Scientist: Which surface of this bacterial collagen-like protein does the 66-residue minibinder cover?

Target: MKHSKSLLPLLSILLLTQACTITNEGPRGPQGNDGADGVQIYSSTSTIFADDFDIVDEFVSINEFEWDLLDESTVDEGLVLGYLQFEGTTSWHALPFSTPFENDLVNLRYVFDINSFDLLLEGEVADNNEVNEDLFDGDVLRVVAIPPSLLFKSKGLDYRNYNQVAEFYGLDDE

Starting binder: QPDEKYIRLVLPNIPEDEAYAVAESMAAKARRIYGDDYEVSYSVELVAEGSPNGIYEIEIEIRRKQ

Here is the predicted structure of the unmutated complex.
């Protein structure tokens, strides 16, 4: 039932090559379940570029990512998590992320829907978008989508802690 | 026109070498944003101990060259 309205291809989980819990798809659903979907964790890793933000209004810019694996059941009943890694580092920091920057307070947050994940960059100073967009240029976004059937097994995880999430689900690029 | 600008981050549950790596990353970015008219330095301060990792405050200082 959780995967009923989308013609989604499934991606596999991988190890190290892996942004890859399933960035390249899971296989067609695993065959361990007769008629059950092959439920997998989905992840995607992308570099953030300042030039990919489009101004929405005087406070907000948007960077839209298409993500075909983000299906209706995961959007409606699952969990979608965004994490930021600063360029050249290994640690992951949960979104939303906020930081003082000059005379502004800058927020990087996200919204999502079927097939899409959008970064929203917003400040409190009007028309400061281009300065604020540069702050995250070259940093790395990772998105993890957890289908609802896997949330039941994971109660007690601290989803803000990427290392816990990655260890529990076997998501690995460390 | 202030001669000094700052970026401040508080990073929980991070190894010390990663806190320095983040500081270097943000300092490099600040140099790209502000260019040759500014000098960029940073500091890293442990503000709470933990095991194995602590909480670090990073400050990037961006100062107009004289």
């Amino acid at each position: 039932m959780k995967h009923s309205k989308s013609l989604l291809p499934l991606l596999s989980i991988l190890l190290l090559t892996q942004a890859c819990t399933i960035t390249n798809e899971g296989p067609r659903g695993p065959q361990g379940n007769d008629g059950a979907d092959g439920v997998q964790i989905y992840s995607s890793t992308s570099t953030i570029f300042a030039d990919d933000f489009d101004i929405v209004d005087e406070f907000v810019s948007i960077n839209e990512f298409e993500w075909d694996l983000l299906d209706e059941s995961t959007v409606d009943e699952g969990l979608v998590l965004g994490y930021l890694q600063f360029e050249g580092t290994t640690s992951w920091h949960a979104l939303p992320f906020s930081t003082p920057f000059e005379n502004d307070l800058v927020n990087l947050r996200y919204v999502f829907d079927i097939n899409s994940f959008d970064l929203l960059l917003e400040g409190e100073v009007a028309d400061n978008n281009e300065v604020n967009e540069d702050l995250f240029d070259g940093d790395v976004l990772r998105v993890v989508a957890i289908p609802p059937s896997l949330l039941f097994k994971s109660k007690g995880l601290d989803y803000r802690n990427y290392n816990q999430v990655a260890e529990f689900y076997g998501l690995d690029d460390e | 026109q202030p001669d000094e600008k700052y970026i401040r981050l508080v990073l929980p549950n991070i190894p010390e070498d990663e806190a320095y790596a983040v500081a270097e990353s943000m300092a490099a970015k600040a140099r790209r944003i502000y260019g040759d008219d500014y000098e960029v330095s940073y500091s890293v301060e442990l503000v709470a101990e933990g095991s194995p990792n602590g909480i670090y405050e990073i400050e990037i200082e961006i100062r107009r060259k004289q």

Colleague: It covers a patch of strands, loops and a helical segment, mixing hydrophobic target residues such as F86, F97 and L135 with acidic E87, E102 and D139. The binder meets it with its first strand and first helix. All structures and binding effects here are computed, and would need confirming by experiment. Each step starts from the current lead, and its substitutions carry forward only if predicted binding improves.

Scientist: Do A21→H and K29→R in the binder give stronger binding than the starting design?

Colleague: No, predicted binding weakens. On the binder helix, H21 gains a hydrogen bond to the backbone of target E87, but S25 loses its own. R29 keeps the salt bridge to target D139 while losing lysine's bond to the D137 backbone. Either substitution could be responsible.

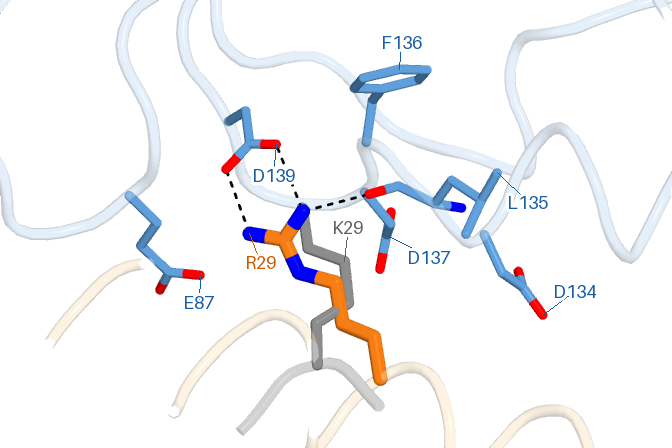
K29→R, with the old side chain gray, the new one orange, and target residues including L135, D137 and D139 blue. Only one of the repeated predictions is pictured each time, with dashes for its possible hydrogen bonds; some don't hold up in repeat predictions, and the text doesn't count them.

Scientist: How does S25→N rate: helpful, harmful or neutral?

Colleague: Harmful, by prediction. This helix serine hydrogen-bonds to the backbone of target E87, and with asparagine the binder cannot be placed reliably. The site may need a small side chain with a hydroxyl.

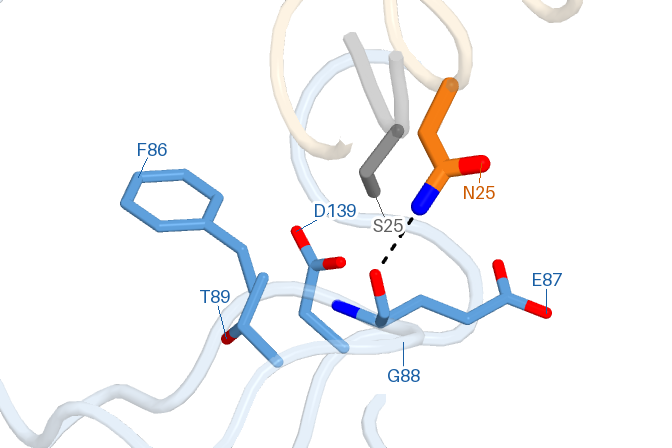
S25→N beside target F86, E87 and T89.

Scientist: Does S25→Y impair binding?

Colleague: Yes, predicted binding is severely impaired, and the bound arrangement is uncertain. Tyrosine has a hydroxyl too, but its large ring probably prevents it from meeting target E87 as serine does.

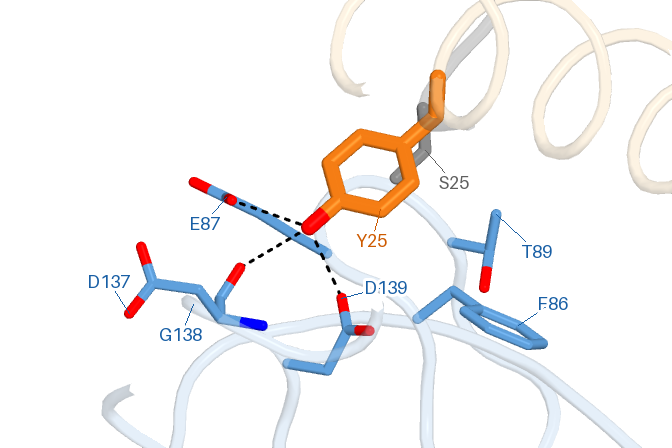
S25→Y near target E87, T89 and D139.

Scientist: What is the consequence of K29→L?

Colleague: Greatly reduced binding is predicted, with no dependable placement. The binder's lysine bonds to the backbones of target L135 and D137, rests against L135 and pairs with D139. Leucine offers hydrocarbon alone, so losing the charged tip is a likely cause.

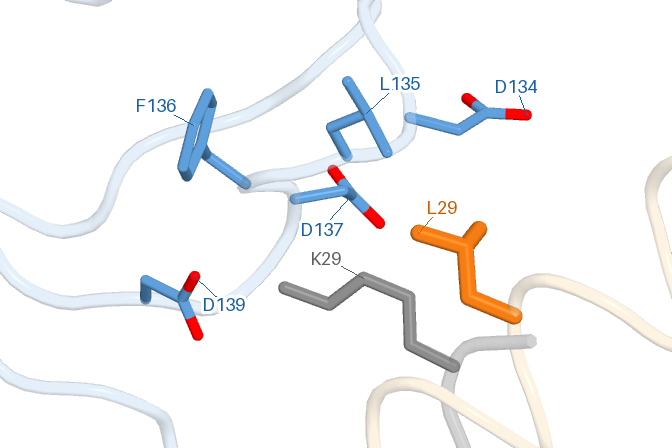
K29→L near target L135, D137 and D139.

Scientist: Suppose Y6→Q and R32→K are introduced. What happens?

Colleague: Binding is expected to weaken. Binder strand position 6 keeps its backbone bond to target E102, while helix position 32 moves its salt bridge from target E87 to D134. Binder S25 also loses its bond to E87. A looser hold there may matter, though neither substitution is tested alone.

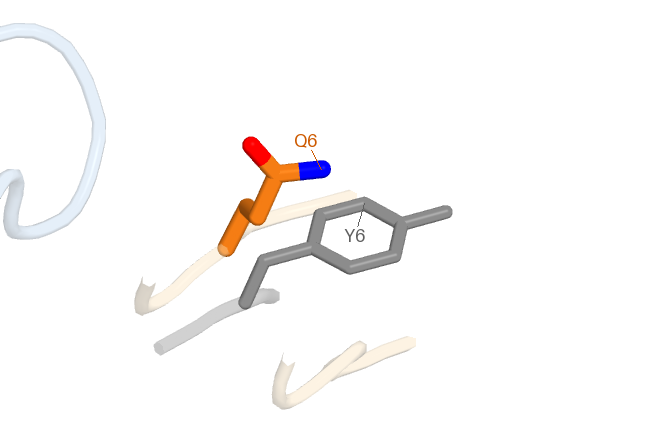
Y6→Q, with no target residue near enough to draw.

Scientist: Do R8→N and A48→S strengthen binding over the current lead?

Colleague: Yes, stronger binding is predicted, and both are kept. Binder N8 retains the backbone bond to target T99 and adds a backbone bond and packing with P100, although binder M26 leaves target L135. Position 48, on the binder's second strand, has no lasting contact before or after. The credit belongs to the pair.

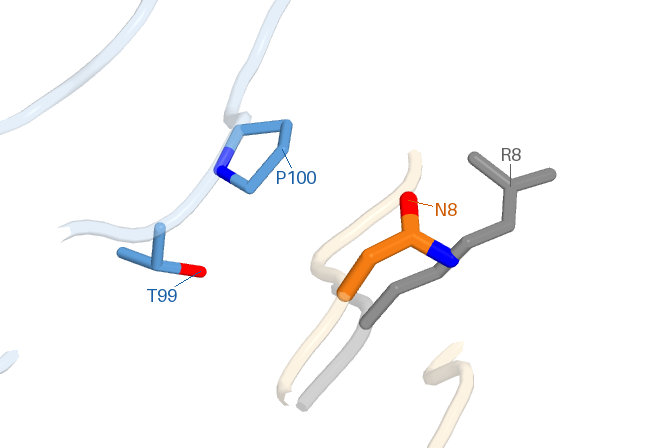
R8→N beside target T99 and P100.

Scientist: Does N8→R with L11→M help, hurt or do neither?

Colleague: It hurts predicted binding. The restored arginine keeps asparagine's contacts, and M11, on the same binder strand, adds target F86 to leucine's H93 and F97. These contacts do not explain the decline.

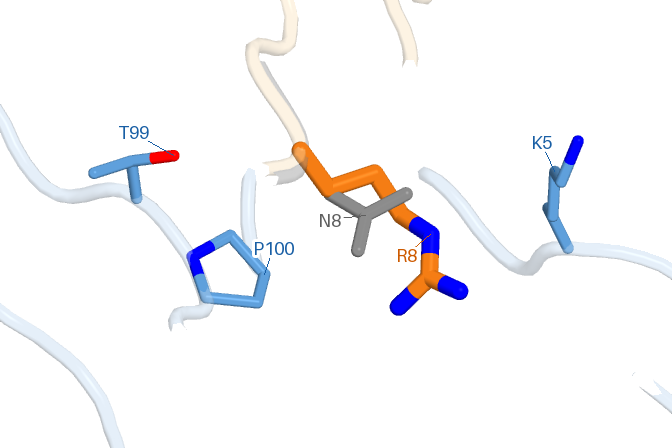
N8→R near target K5, T99 and P100, with the old binder laid onto the new pose.

Scientist: Do L9→F and V10→P impair binding?

Colleague: No, they improve it in the prediction and join the current lead. Binder L9 touches target F97, whereas F9 reaches F86, F97 and T99, plausibly because a ring fills this aromatic patch better. Binder M26 regains target L135, while binder N8 loses its bond to target P100. Like valine, P10 makes no steady contact, but it might contribute by shaping the binder strand.

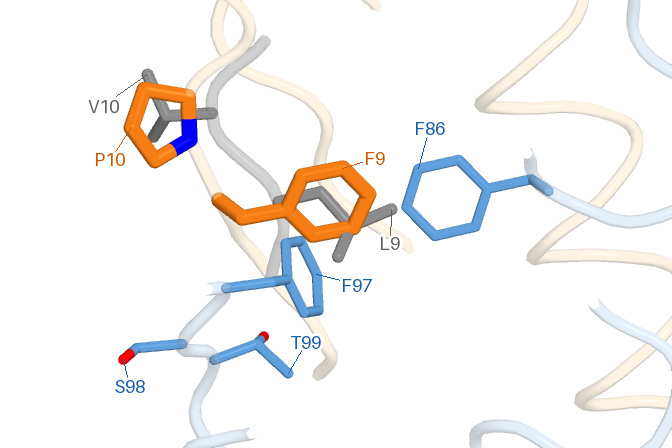
L9→F and V10→P beside target F86, F97 and T99.

Scientist: How would you sum up P15→S?

Colleague: Enhanced predicted binding, so it carries forward. Neither residue at this binder loop position holds on to the target, but nearby N13 now meets target N161. Removing proline's constraint may let the loop settle closer.

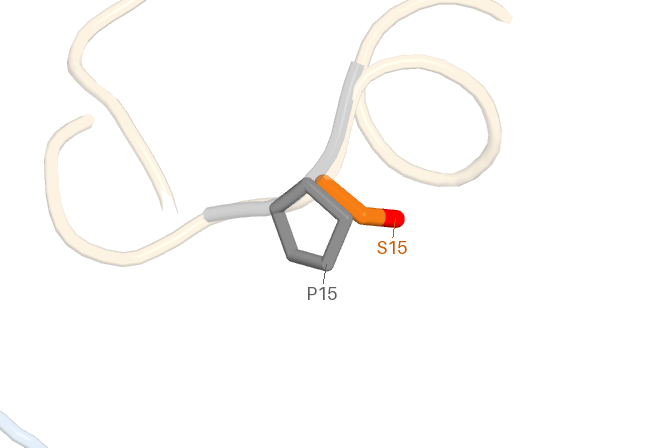
P15→S, with no target residue within drawing distance.

Scientist: What if E18→D is introduced?

Colleague: Little change is expected, so glutamate stays. Both acids sit against target S91 from the binder helix, suggesting that the extra length matters little.

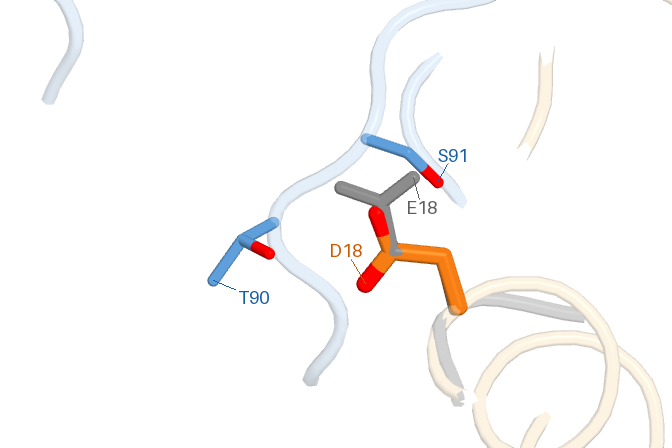
E18→D beside target T90 and S91.

Scientist: Do K29→F and R32→Y bring stronger binding?

Colleague: No, modelled binding weakens sharply, and the binder has no trustworthy position. In the current lead, these helix residues form salt bridges with target D139 and E87, respectively. Uncharged rings cannot replace those bridges, which probably explains the loss.

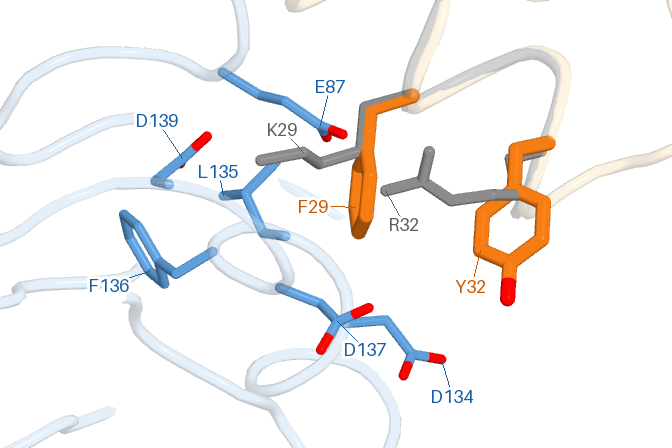
K29→F and R32→Y near target E87, L135 and D139, with the variant laid onto the earlier pose.

Scientist: How do you rate S25→Y with I33→K?

Colleague: They hurt predicted binding badly, leaving the complex ill-defined. Tyrosine again replaces the serine bonded to target E87, and lysine puts a charge where binder I33 lies against target F101 and D134. Tyrosine alone is very damaging in the earlier step, so lysine's share is unclear.

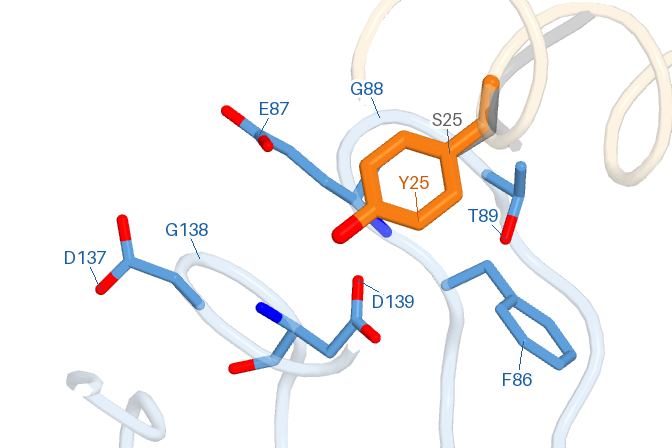
S25→Y near target E87, T89 and D139, with the variant superimposed on the earlier pose.

Scientist: Is binding impaired by P12→E and I14→L?

Colleague: No, predicted binding is about the same, and neither is kept. On the binder strand, P12 only grazes target H93, whereas E12 forms a salt bridge with target R160. L14 touches H93 as isoleucine does. The new bridge may barely repay the cost of taking water away from its charges.

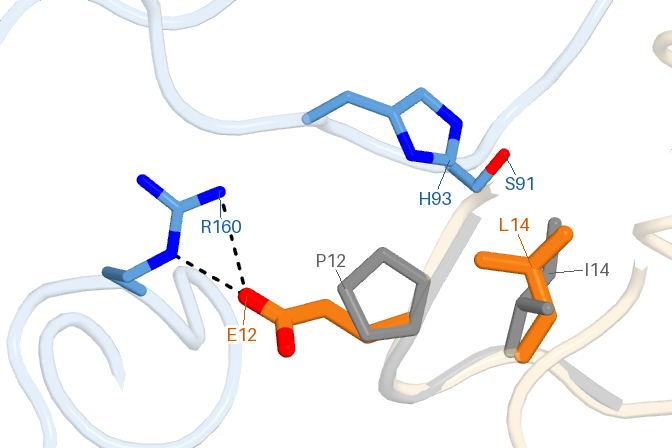
P12→E and I14→L near target S91, H93 and R160.

Scientist: What does S25→V do to binding?

Colleague: It reduces predicted binding. Valine leans on target T89, but serine's bond to the E87 backbone is gone. Added packing seems a poor exchange for that hydroxyl.

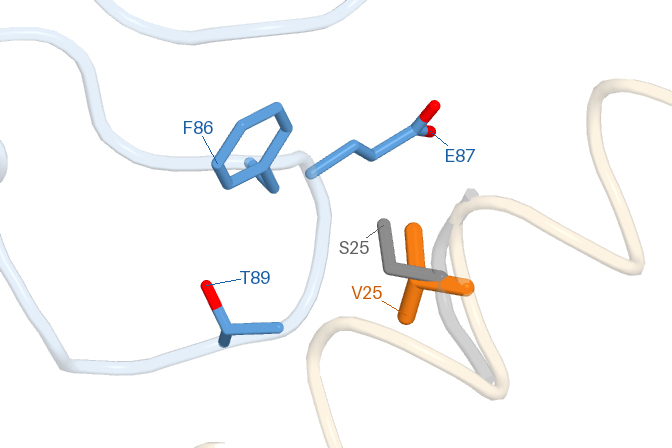
S25→V beside target F86, E87 and T89.

Scientist: Suppose the binder carries M26→F. What then?

Colleague: Binding is expected to weaken. On the helix, phenylalanine keeps methionine's contacts with target F86 and L135 and adds F97, but binder F9 loses touch with F86. The two binder rings may compete for space that flexible methionine can share.

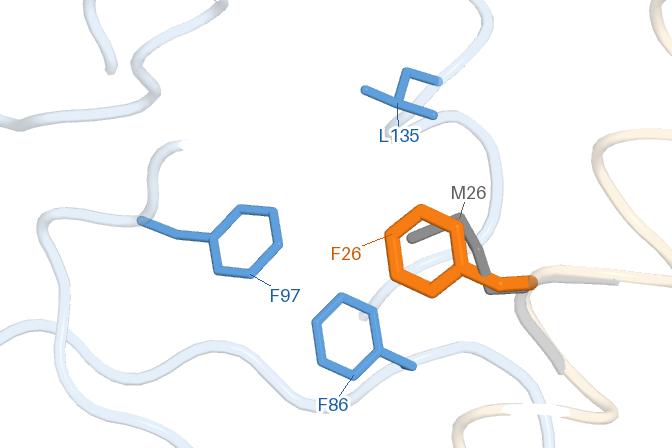
M26→F among target F86, F97 and L135.

Scientist: Do E18→D and G54→S improve on the current lead?

Colleague: No, computed binding roughly matches it, so neither carries forward. Aspartate again preserves the contact with target S91, and position 54, on the binder's third strand, has no persistent contact either way.

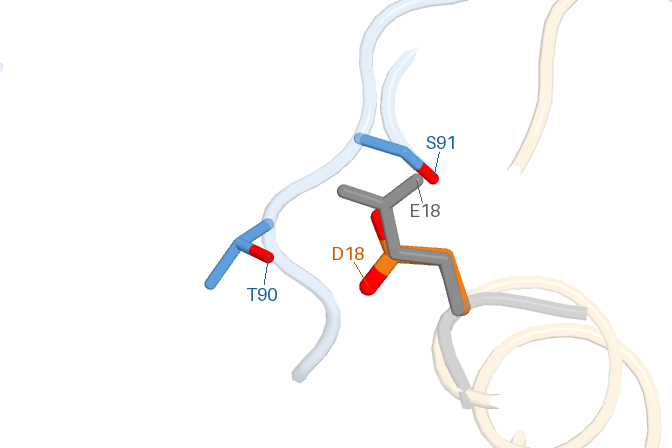
E18→D next to target T90 and S91.

Scientist: Is N8→L helpful, harmful or neutral?

Colleague: Neutral in the prediction, and asparagine stays. The bond to target T99 comes from the binder's backbone, which is presumably why leucine serves equally well.

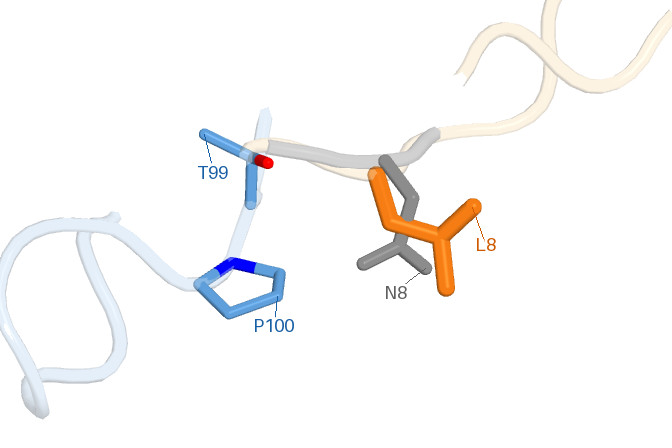
N8→L beside target T99 and P100.

Scientist: Do F9→A and L11→V impair binding?

Colleague: Yes, predicted binding falls steeply. Binder A9 retains target F97 but loses F86 and T99, and binder M26 slips off target L135. V11 still touches target H93. Removing the ring probably leaves a hydrophobic gap, though valine may share the blame.

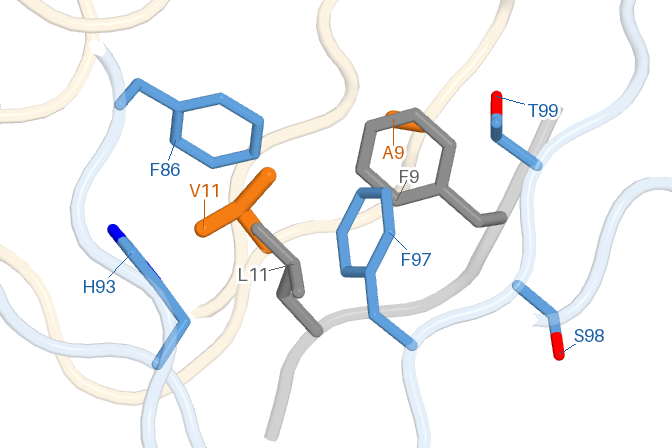
F9→A and L11→V near target F86, H93, F97 and T99.

Scientist: Which design is best overall?

Colleague: The one carrying R8→N, L9→F, V10→P, P15→S and A48→S. It is predicted to bind far better than the starting design, with a confidently modelled interface.

Final binder: QPDEKYINFPLPNISEDEAYAVAESMAAKARRIYGDDYEVSYSVELVSEGSPNGIYEIEIEIRRKQ

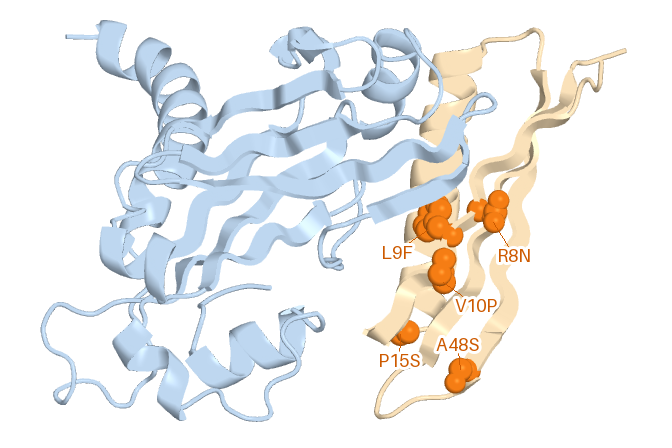
The final complex, with the target pale blue, the binder pale orange and side chains that differ from the start as orange spheres.

Scientist: So what does this target want from a binder?

Colleague: The predictions favor a hydrophobic center bordered by well-placed polar groups. At the center, they favor an aromatic ring at binder position 9 against target F86, F97 and T99, with flexible methionine at binder position 26. Along the binder helix, they favor serine at 25 for the backbone of target E87, lysine at 29 for target L135, D137 and D139, and probably arginine at 32 for E87's charge. Serine is preferred to proline at binder loop position 15, while position 8 accepts asparagine or leucine, and 18 either acid.

They argue against larger or nonpolar residues at binder position 25, uncharged hydrophobic ones at 29, another ring at 26, and shrinking 9 and 11 together. An added contact does not by itself improve predicted binding, especially when it costs an existing one.